# An antibody interface on an HPF/RaiA protein, edit by edit

The target is a ribosome-associated protein of the HPF/RaiA family, from Xanthomonadales. The site centres on its first helix and the neighbouring strands, and the binder is an antibody Fv.

Target: MHVGIVGRGIALTQAINAYVQRKIAGALARHRNVLESVRMRLGDLNGPKGGRDKHCVLEVRARSLRPIVVREQHADLYAAIDRAAVRMDASLTRQRERRRSLRLRSIGVGRAD

Starting design: VH: QVQLQESGAELVRPGASVKLSCKASGYTSTNYIDNWVKQRPGQGLEWIGNILTLFNVLNYNQKFKDKATLTVDKSSNTAYIQLSSPTSEDSAVYYCTRLTFLGDYWGQGTTLTVSA VL: DIQLTQSPALMSASPGEKVTMTCSASSSIRGLYWYQQKPRSSPKPWIYLGKSRESGVPARFSGSGSGTSYSLTISSMEAEDAATYYCQQAGGNPGTFGGGTKLELK

Computed backbone of the complex, before any changes:
């Protein structure tokens, strides 16, 4: 499984890296058997006024699914990470359930008796 | 599932440099943090340091910066700790750990005994 | 550096009693981890990010807290819960452990 993290305008400290590792491990635990890659981009939006909007882009590739991308923006970087993790788990759950439901309908068609 | 297998118990003389190993196996990520932790008999846990493998960043507890050298051989998926000039104070169990996007994994520990 | 103070250092509980132990940080932290260690065994990850149970941890264990104050609670003590519990933080300066709370069966 390929796992990457990059920062733009933010120093990727040990604290941020450890937080990301544990937060994503917990949030995606029930999907781990199908994960192929996890990529996270963290940044601070730069503007002329010097505004501070932290953002997190989380991309997950899982077996038999299209890539899923979640984008979050918040004043607090850790809150952006938290929100991205929650939304990714929900999206993976939804896509996996949709695929399971399609397989069950396919199997049920044409059964005798 | 990741498994960490540490090298066997070591008995060394004072001053004889020693290198302990930790081989990871099973499903692994490409971005992880390898830590080493010391525990003397009947004592608590002391964090020695870590390697953030994505950036090859080393962090040491100040107490251990002149005692321990941490390395990782990514081709063999093995982490190492080398202890310089060991004394009886270095007699302990040494744990390797690996923090990944899949979880927090610990080895079984290696007992190091430094003879008097 | 962030210092972690665990309280109490030693405690006893009878089967069925509620157990609560604490971990206090010298400054605010974002992630606290709990480990269970039994004699002659490696520490086992137990609670992560203050409140989430690791896989296989019984539901009677719960973590709570934020900022500088965290606790680990066993709703009903069982004999197998006798162990030493350590807290750890990985924020700020590199990871430090608390001194441990030894929990004995009464």
């Amino acid at each position: 499984m390929h796992v990457g993290i990059v920062g733009r305008g933010i120093a990727l400290t040990q604290a941020i890296n450890a937080y990301v590792q544990r937060k994503i491990a917990g949030a995606l635990a029930r999907h781990r058997n199908v994960l192929e890659s996890v990529r996270m981009r963290l940044g601070d939006l730069n503007g002329p006024k010097g505004g501070r909007d932290k953002h997190c882009v989380l991309e997950v590739r899982a077996r038999s699914l299209r890539p899923i991308v979640v984008r979050e923006q918040h004043a607090d970087l850790y809150a952006a990470i938290d929100r991205a993790a929650v939304r990714m788990d929900a999206s993976l759950t939804r896509q996996r359930e949709r695929r399971r439901s399609l397989r069950l309908r396919s199997i049920g068609v044409g059964r005798a008796d | 599932q990741v498994q960490l297998q540490e090298s066997g118990a070591e008995l060394v003389r004072p001053g004889a440099s020693v290198k302990l190993s930790c081989k990871a196996s099973g499903y692994t990520s490409t971005n992880y943090i390898d830590n080493w932790v010391k525990q003397r008999p009947g004592q608590g846990l002391e964090w020695i340091g870590n390697i953030l493998t994505l950036f090859n960043v080393l962090n040491y507890n100040q107490k251990f910066k002149d005692k321990a050298t941490l390395t990782v051989d990514k081709s063999s998926n093995t982490a190492y700790i080398q202890l310089s000039s060991p004394t009886s104070e270095d007699s302990a169990v040494y744990y390797c750990t690996r923090l990944t996007f899949l979880g927090d994994y610990w080895g079984q520990g290696t007992t190091l005994t430094v003879s008097a | 550096d962030i210092q972690l103070t665990q309280s109490p250092a030693l405690m006893s509980a009878s089967p069925g009693e509620k157990v609560t132990m604490t971990c206090s940080a010298s400054s605010s932290i974002r992630g606290l981890y709990w480990y269970q260690q039994k004699p002659r065994s490696s520490p086992k990850p137990w609670i992560y990010l203050g409140k989430s149970r690791e896989s296989g941890v019984p539901a009677r264990f719960s973590g709570s807290g934020s900022g500088t104050s965290y606790s680990l609670t066993i709703s009903s003590m069982e004999a197998e819960d006798a162990a030493t519990y350590y807290c750890q933080q990985a924020g700020g300066n590199p990871g430090t452990f608390g001194g441990g709370t030894k929990l004995e069966l009464k």

Every structure and outcome here is a computational prediction, unconfirmed by experiment. Binder residues are marked HC (heavy chain) or LC (light chain), and unmarked residues belong to the target. Numbering runs sequentially along each chain, without an antibody scheme. Each design is built on and compared with the current lead, initially the starting design.

## The heavy-chain loops between strand and helix

HC F101L, in CDR-H3, is predicted to weaken binding. HC Phe101 nestles among Val3, Val20, Gln21, Ile24 and Val38, with a backbone hydrogen bond to Gln21. The leucine variant cannot be placed reliably, so its contacts are unknown, but a smaller side chain may underfill this mostly hydrophobic pocket.

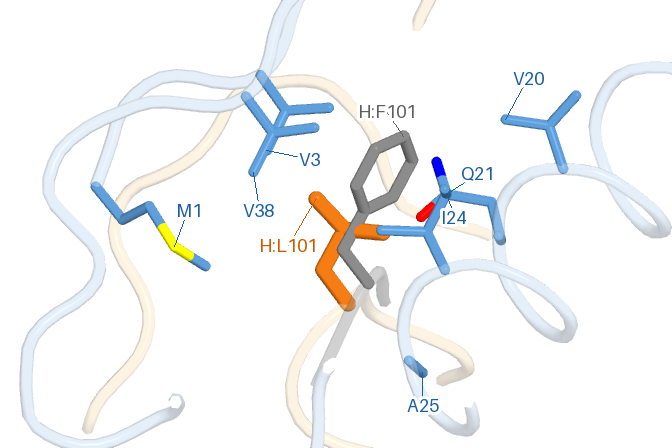
HC F101L is shown near Val3, Ile24 and Val38, with the old side chain gray, the new one orange and target residues blue. The close-ups each come from a single predicted structure, whose polar contacts are dashed; the text counts only contacts that most of the models share.

HC T30R with LC A90V ranks about level with the current lead and is not kept. In CDR-H1, HC Thr30 touches His2 and hydrogen-bonds to the backbones of Met1 and Val3, whereas arginine finds no lasting partner. In CDR-L3, LC Val90 adds a backbone hydrogen bond to Gln14, which may offset the loss.

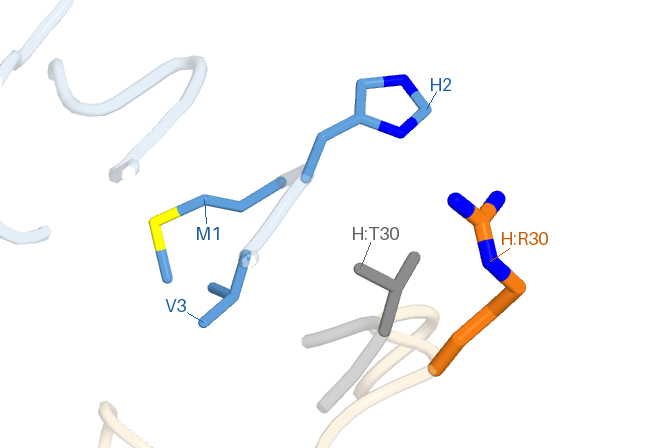
HC T30R is shown beside Met1, His2 and Val3.

HC L99M, HC L102F and LC A90G together rank higher and become the current lead. HC Met99 keeps leucine's contacts with Ala18 and Arg22 but leaves Gln21. HC Phe102 still meets Met1 and Arg32, without the earlier backbone hydrogen bond, and LC position 90 remains marginal. An aromatic ring may suit those methionine and arginine side chains, though no single edit can take the credit.

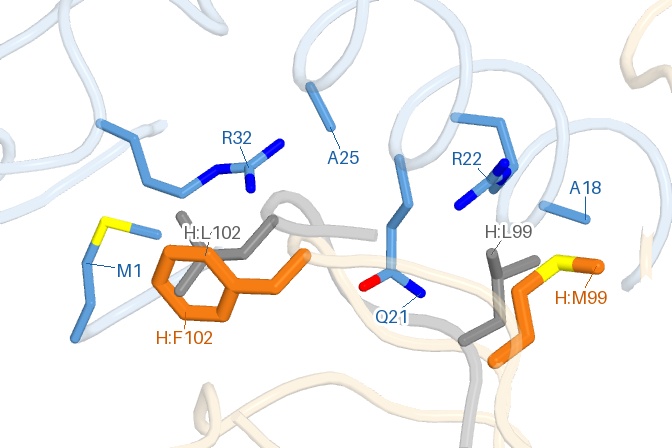
HC L99M and HC L102F are shown with Met1, Ala18, Arg22 and Arg32.

## The light chain along the helix

The design carrying LC Y48L and LC G90Y is predicted to bind far worse. In the current lead, framework residue LC Tyr48 rests against Arg22, while LC Gly90 only grazes Ala15. No dependable pose emerges for the variant, and either the lost ring or the added bulk could be responsible.

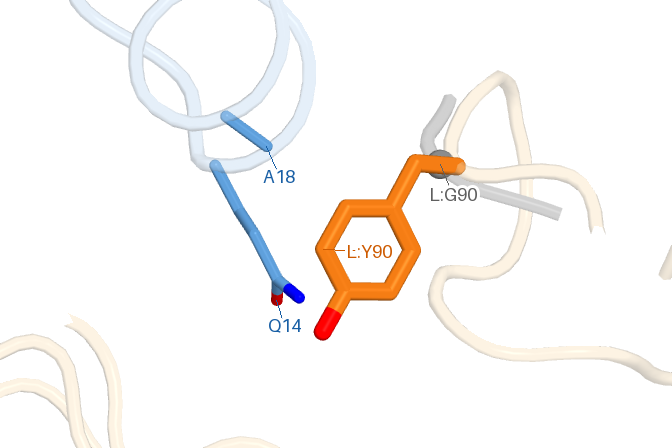
LC G90Y is shown near Gln14 and Ala18.

LC L49D alone ranks far lower. In CDR-L2, LC Leu49 lies against Tyr19, Arg22 and Lys23, while the variant's placement is uncertain. Aspartate might seem a natural partner for basic residues, but arginine and lysine also have long hydrocarbon stems. Leucine probably covers these and the tyrosine ring in a way that a short, charged side chain cannot.

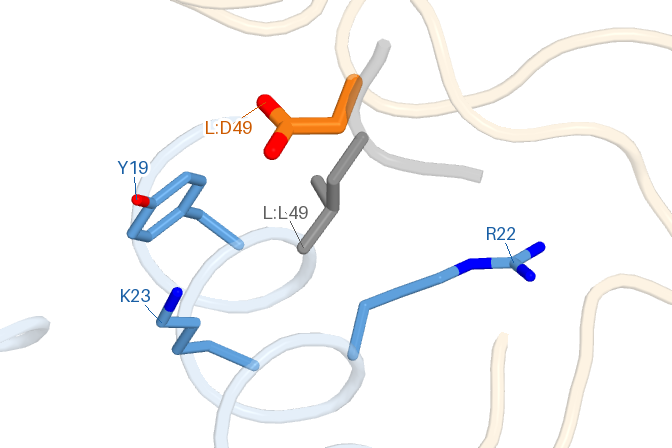
LC L49D is shown with Tyr19, Arg22 and Lys23.

## CDR-H3 and its surroundings

HC T100E with LC N93H is predicted to bind more tightly, and both edits carry forward. HC Glu100, like the threonine, only brushes Gln21 and Arg22, and neither residue at LC position 93 holds a contact here. Elsewhere, HC Phe102 gains Ala25 and HC Phe101 loses its backbone hydrogen bond. These contacts do not clearly explain the gain.

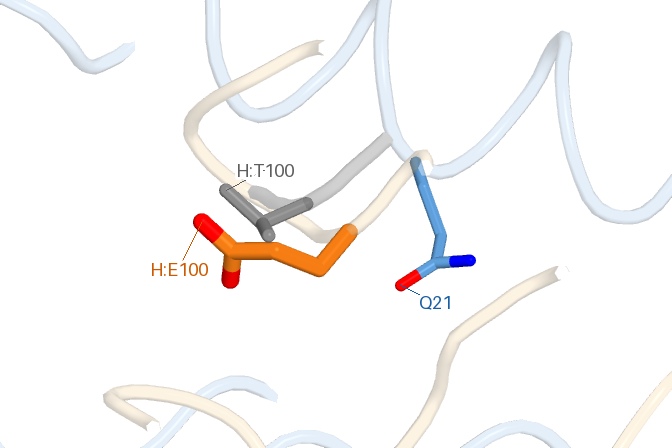
HC T100E is shown beside Gln21.

Combining HC T30I, HC F102D and LC L49Y gives a design that greatly underperforms in silico. It has no trustworthy pose. The edits remove the hydroxyl that bonds to Val3, the ring that covers Met1, Ala25, Arg32 and Leu35, and the leucine against Tyr19, so the cause cannot be singled out.

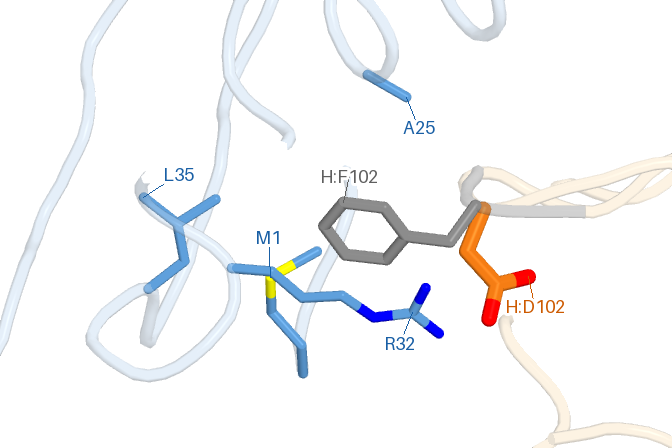
HC F102D is overlaid on the earlier design's pose, near Met1, Ala25, Arg32 and Leu35.

HC N50L, HC F102E and LC L49Q are predicted to weaken binding sharply. Leucine cannot reproduce the side-chain hydrogen bonding of HC Asn50, a CDR-H2 partner of Gln14. The other edits put polar groups where hydrophobic ones meet the target. Any of these could matter, and the new contacts are unresolved.

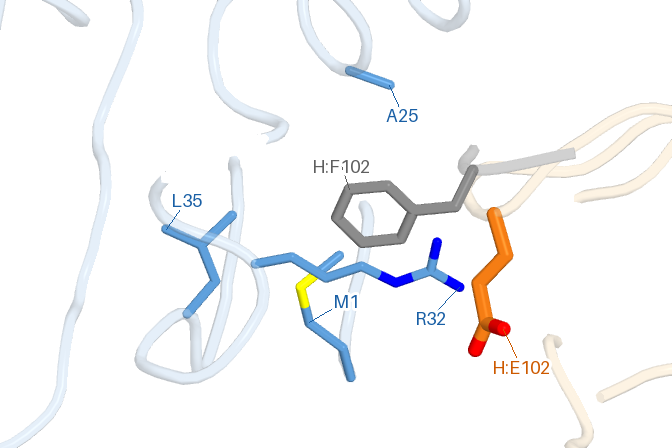
HC F102E is overlaid on the earlier design's pose, with Met1, Ala25, Arg32 and Leu35.

With HC N31D, HC F102Y and LC G31D, the design ranks lower. HC Asp31 preserves asparagine's contacts and adds a backbone hydrogen bond to Gln21. HC Tyr102 keeps Met1 and Arg32 but loses Ala25 and Leu35. In CDR-L1, LC Asp31 skims Ala15 and Tyr19, while LC Arg30 comes away from Tyr19. The lost packing may outweigh the gains.

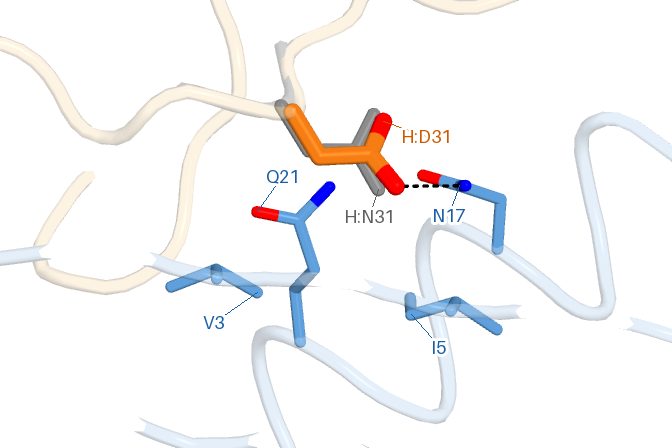
HC N31D is shown among Val3, Ile5, Asn17 and Gln21.

A design with HC N59Y, HC F101W and HC F102L is predicted to bind much more weakly. It replaces HC Asn59, which touches Gln14, along with both CDR-H3 phenylalanines, and cannot be positioned with confidence. Tryptophan may be too large for the pocket around Val3 and Ile24, but the accompanying edits leave that uncertain.

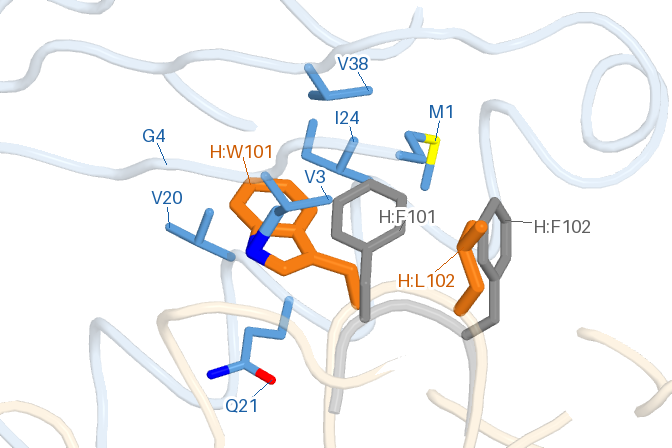
HC F101W and HC F102L are shown with Met1, Val3, Ile24 and Val38.

## The two ends of the helix

LC G95W outperforms the current lead in silico and takes its place. Glycine has no stable contact from this CDR-L3 position, whereas tryptophan lies against Gln14 and Ala18. Framework residue HC Trp47 now also meets Gln14, and HC Phe101 regains its backbone hydrogen bond to Gln21. The broad indole ring probably fills unused space near the start of the helix.

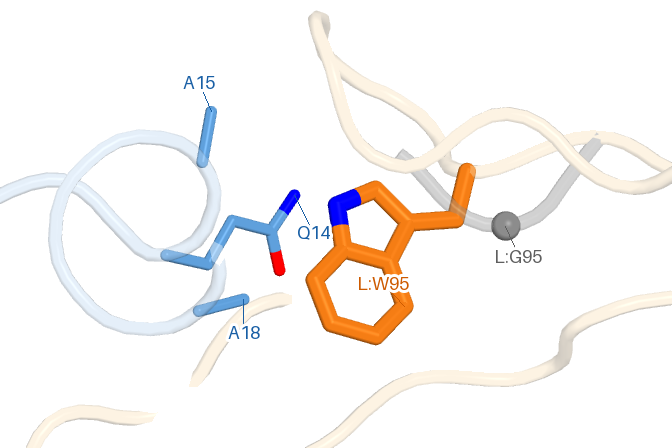
LC G95W is shown with Gln14, Ala15 and Ala18.

On its own, HC F102D is predicted to bind worse. Phenylalanine covers Met1, Ala25 and Arg32, but aspartate merely grazes Arg22, and HC Met99 loses its hold on Ala18 and Arg22. As at LC position 49, nonpolar coverage seems more valuable than a negative charge near an arginine.

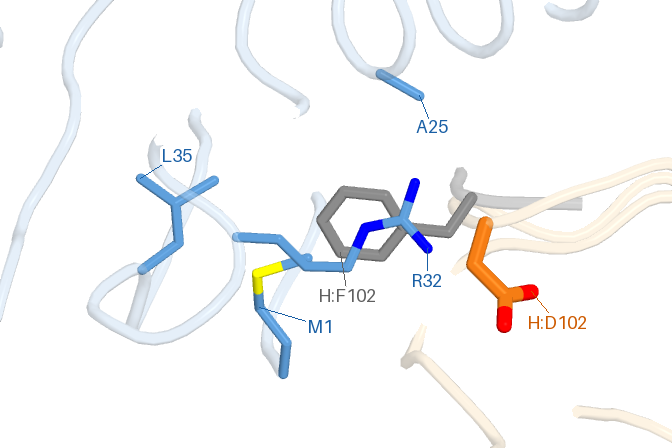
HC F102D is shown near Met1, Ala25, Arg32 and Leu35.

## The first strand and the middle of the helix

HC S29R, HC N31Y and LC G91I together rank lower. HC position 29 stays peripheral, HC Tyr31 trades Val3 for packing against Ile5, Asn17 and Gln21, and LC Ile91 reaches Tyr78. Meanwhile, HC Thr30 loses its hydrogen bonds to the first strand. The added bulk may shift CDR-H1, so new contacts need not mean a better fit.

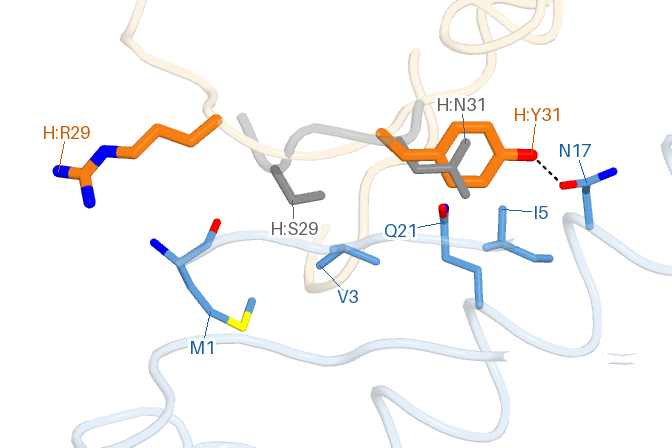
HC N31Y and HC S29R are shown with Met1, Val3, Ile5, Asn17 and Gln21.

Pairing HC M99E with LC Y48W is predicted to weaken binding severely. Both original residues lean on Arg22, with HC Met99 also touching Ala18 and LC Tyr48 touching Gly26. With no reliable structure for the variant, a buried charge and an oversized ring both remain possible causes.

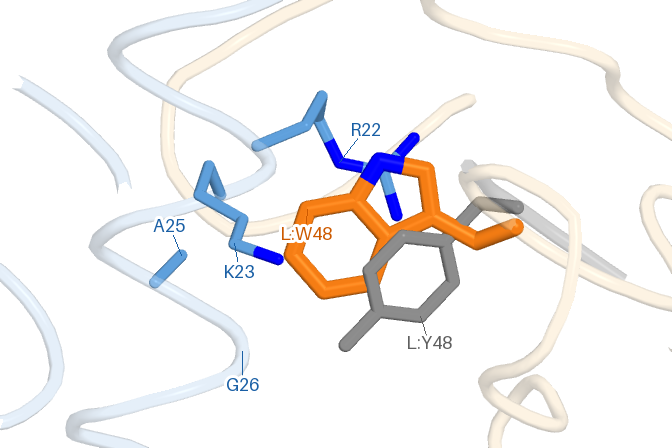
LC Y48W is overlaid on the earlier design's pose, beside Arg22, Lys23, Ala25 and Gly26.

HC T30R with HC F55L leaves predicted binding essentially unchanged, and the current lead stays. The hydrogen bonds from HC Thr30 to the first strand disappear, as does the packing of HC Phe55 against Ile5 and Leu12. Neither replacement settles on the target. Gains elsewhere, including HC Phe101 reaching Met40, may compensate.

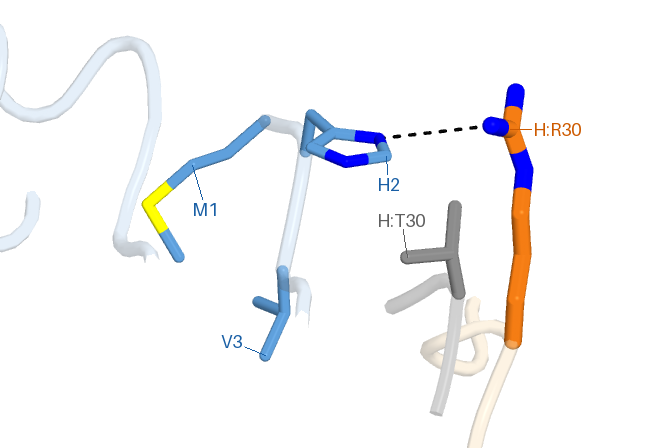
HC T30R is shown next to Met1, His2 and Val3.

## The whole interface

The best design overall ranks far higher than the start and has a confidently predicted interface. It carries HC L99M, HC T100E, HC L102F, LC A90G, LC N93H and LC G95W.

Final design: VH: QVQLQESGAELVRPGASVKLSCKASGYTSTNYIDNWVKQRPGQGLEWIGNILTLFNVLNYNQKFKDKATLTVDKSSNTAYIQLSSPTSEDSAVYYCTRMEFFGDYWGQGTTLTVSA VL: DIQLTQSPALMSASPGEKVTMTCSASSSIRGLYWYQQKPRSSPKPWIYLGKSRESGVPARFSGSGSGTSYSLTISSMEAEDAATYYCQQGGGHPWTFGGGTKLELK

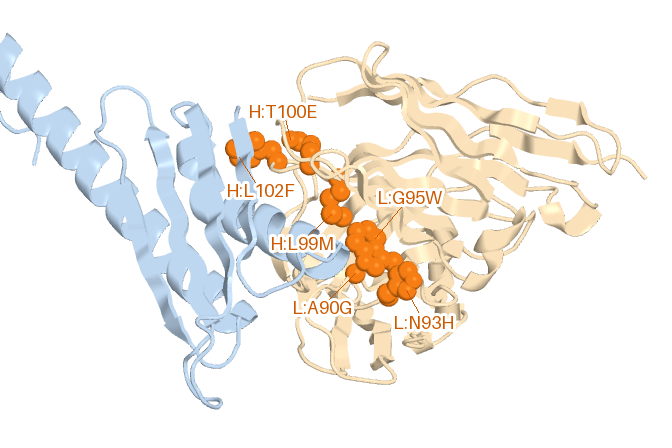
The final complex is shown with the target pale blue, the binder pale orange and side chains that differ from the start as orange spheres.

The predictions favor well-fitted hydrophobic side chains along the helix. Single edits give the clearest support to phenylalanine at HC 101 in the pocket between strand and helix, phenylalanine at HC 102 against Met1 and Arg32, leucine at LC 49 against Tyr19, and tryptophan at LC 95 over Gln14 and Ala18. Support for HC Met99 and LC Tyr48 around Arg22 comes only from combined edits.

Polar contacts surround this core. In the final model, HC Asn50 and LC His93 hydrogen-bond to Gln14, LC Glu54 forms a salt bridge with Arg22, and LC Arg30 pairs with Asp76 and Asp82, though none is tested alone. HC positions 30 and 55 appear more forgiving. The predictions argue against shrinking HC Phe101 to leucine and against placing acidic residues at HC 102 or LC 49, however inviting the nearby positive charges look.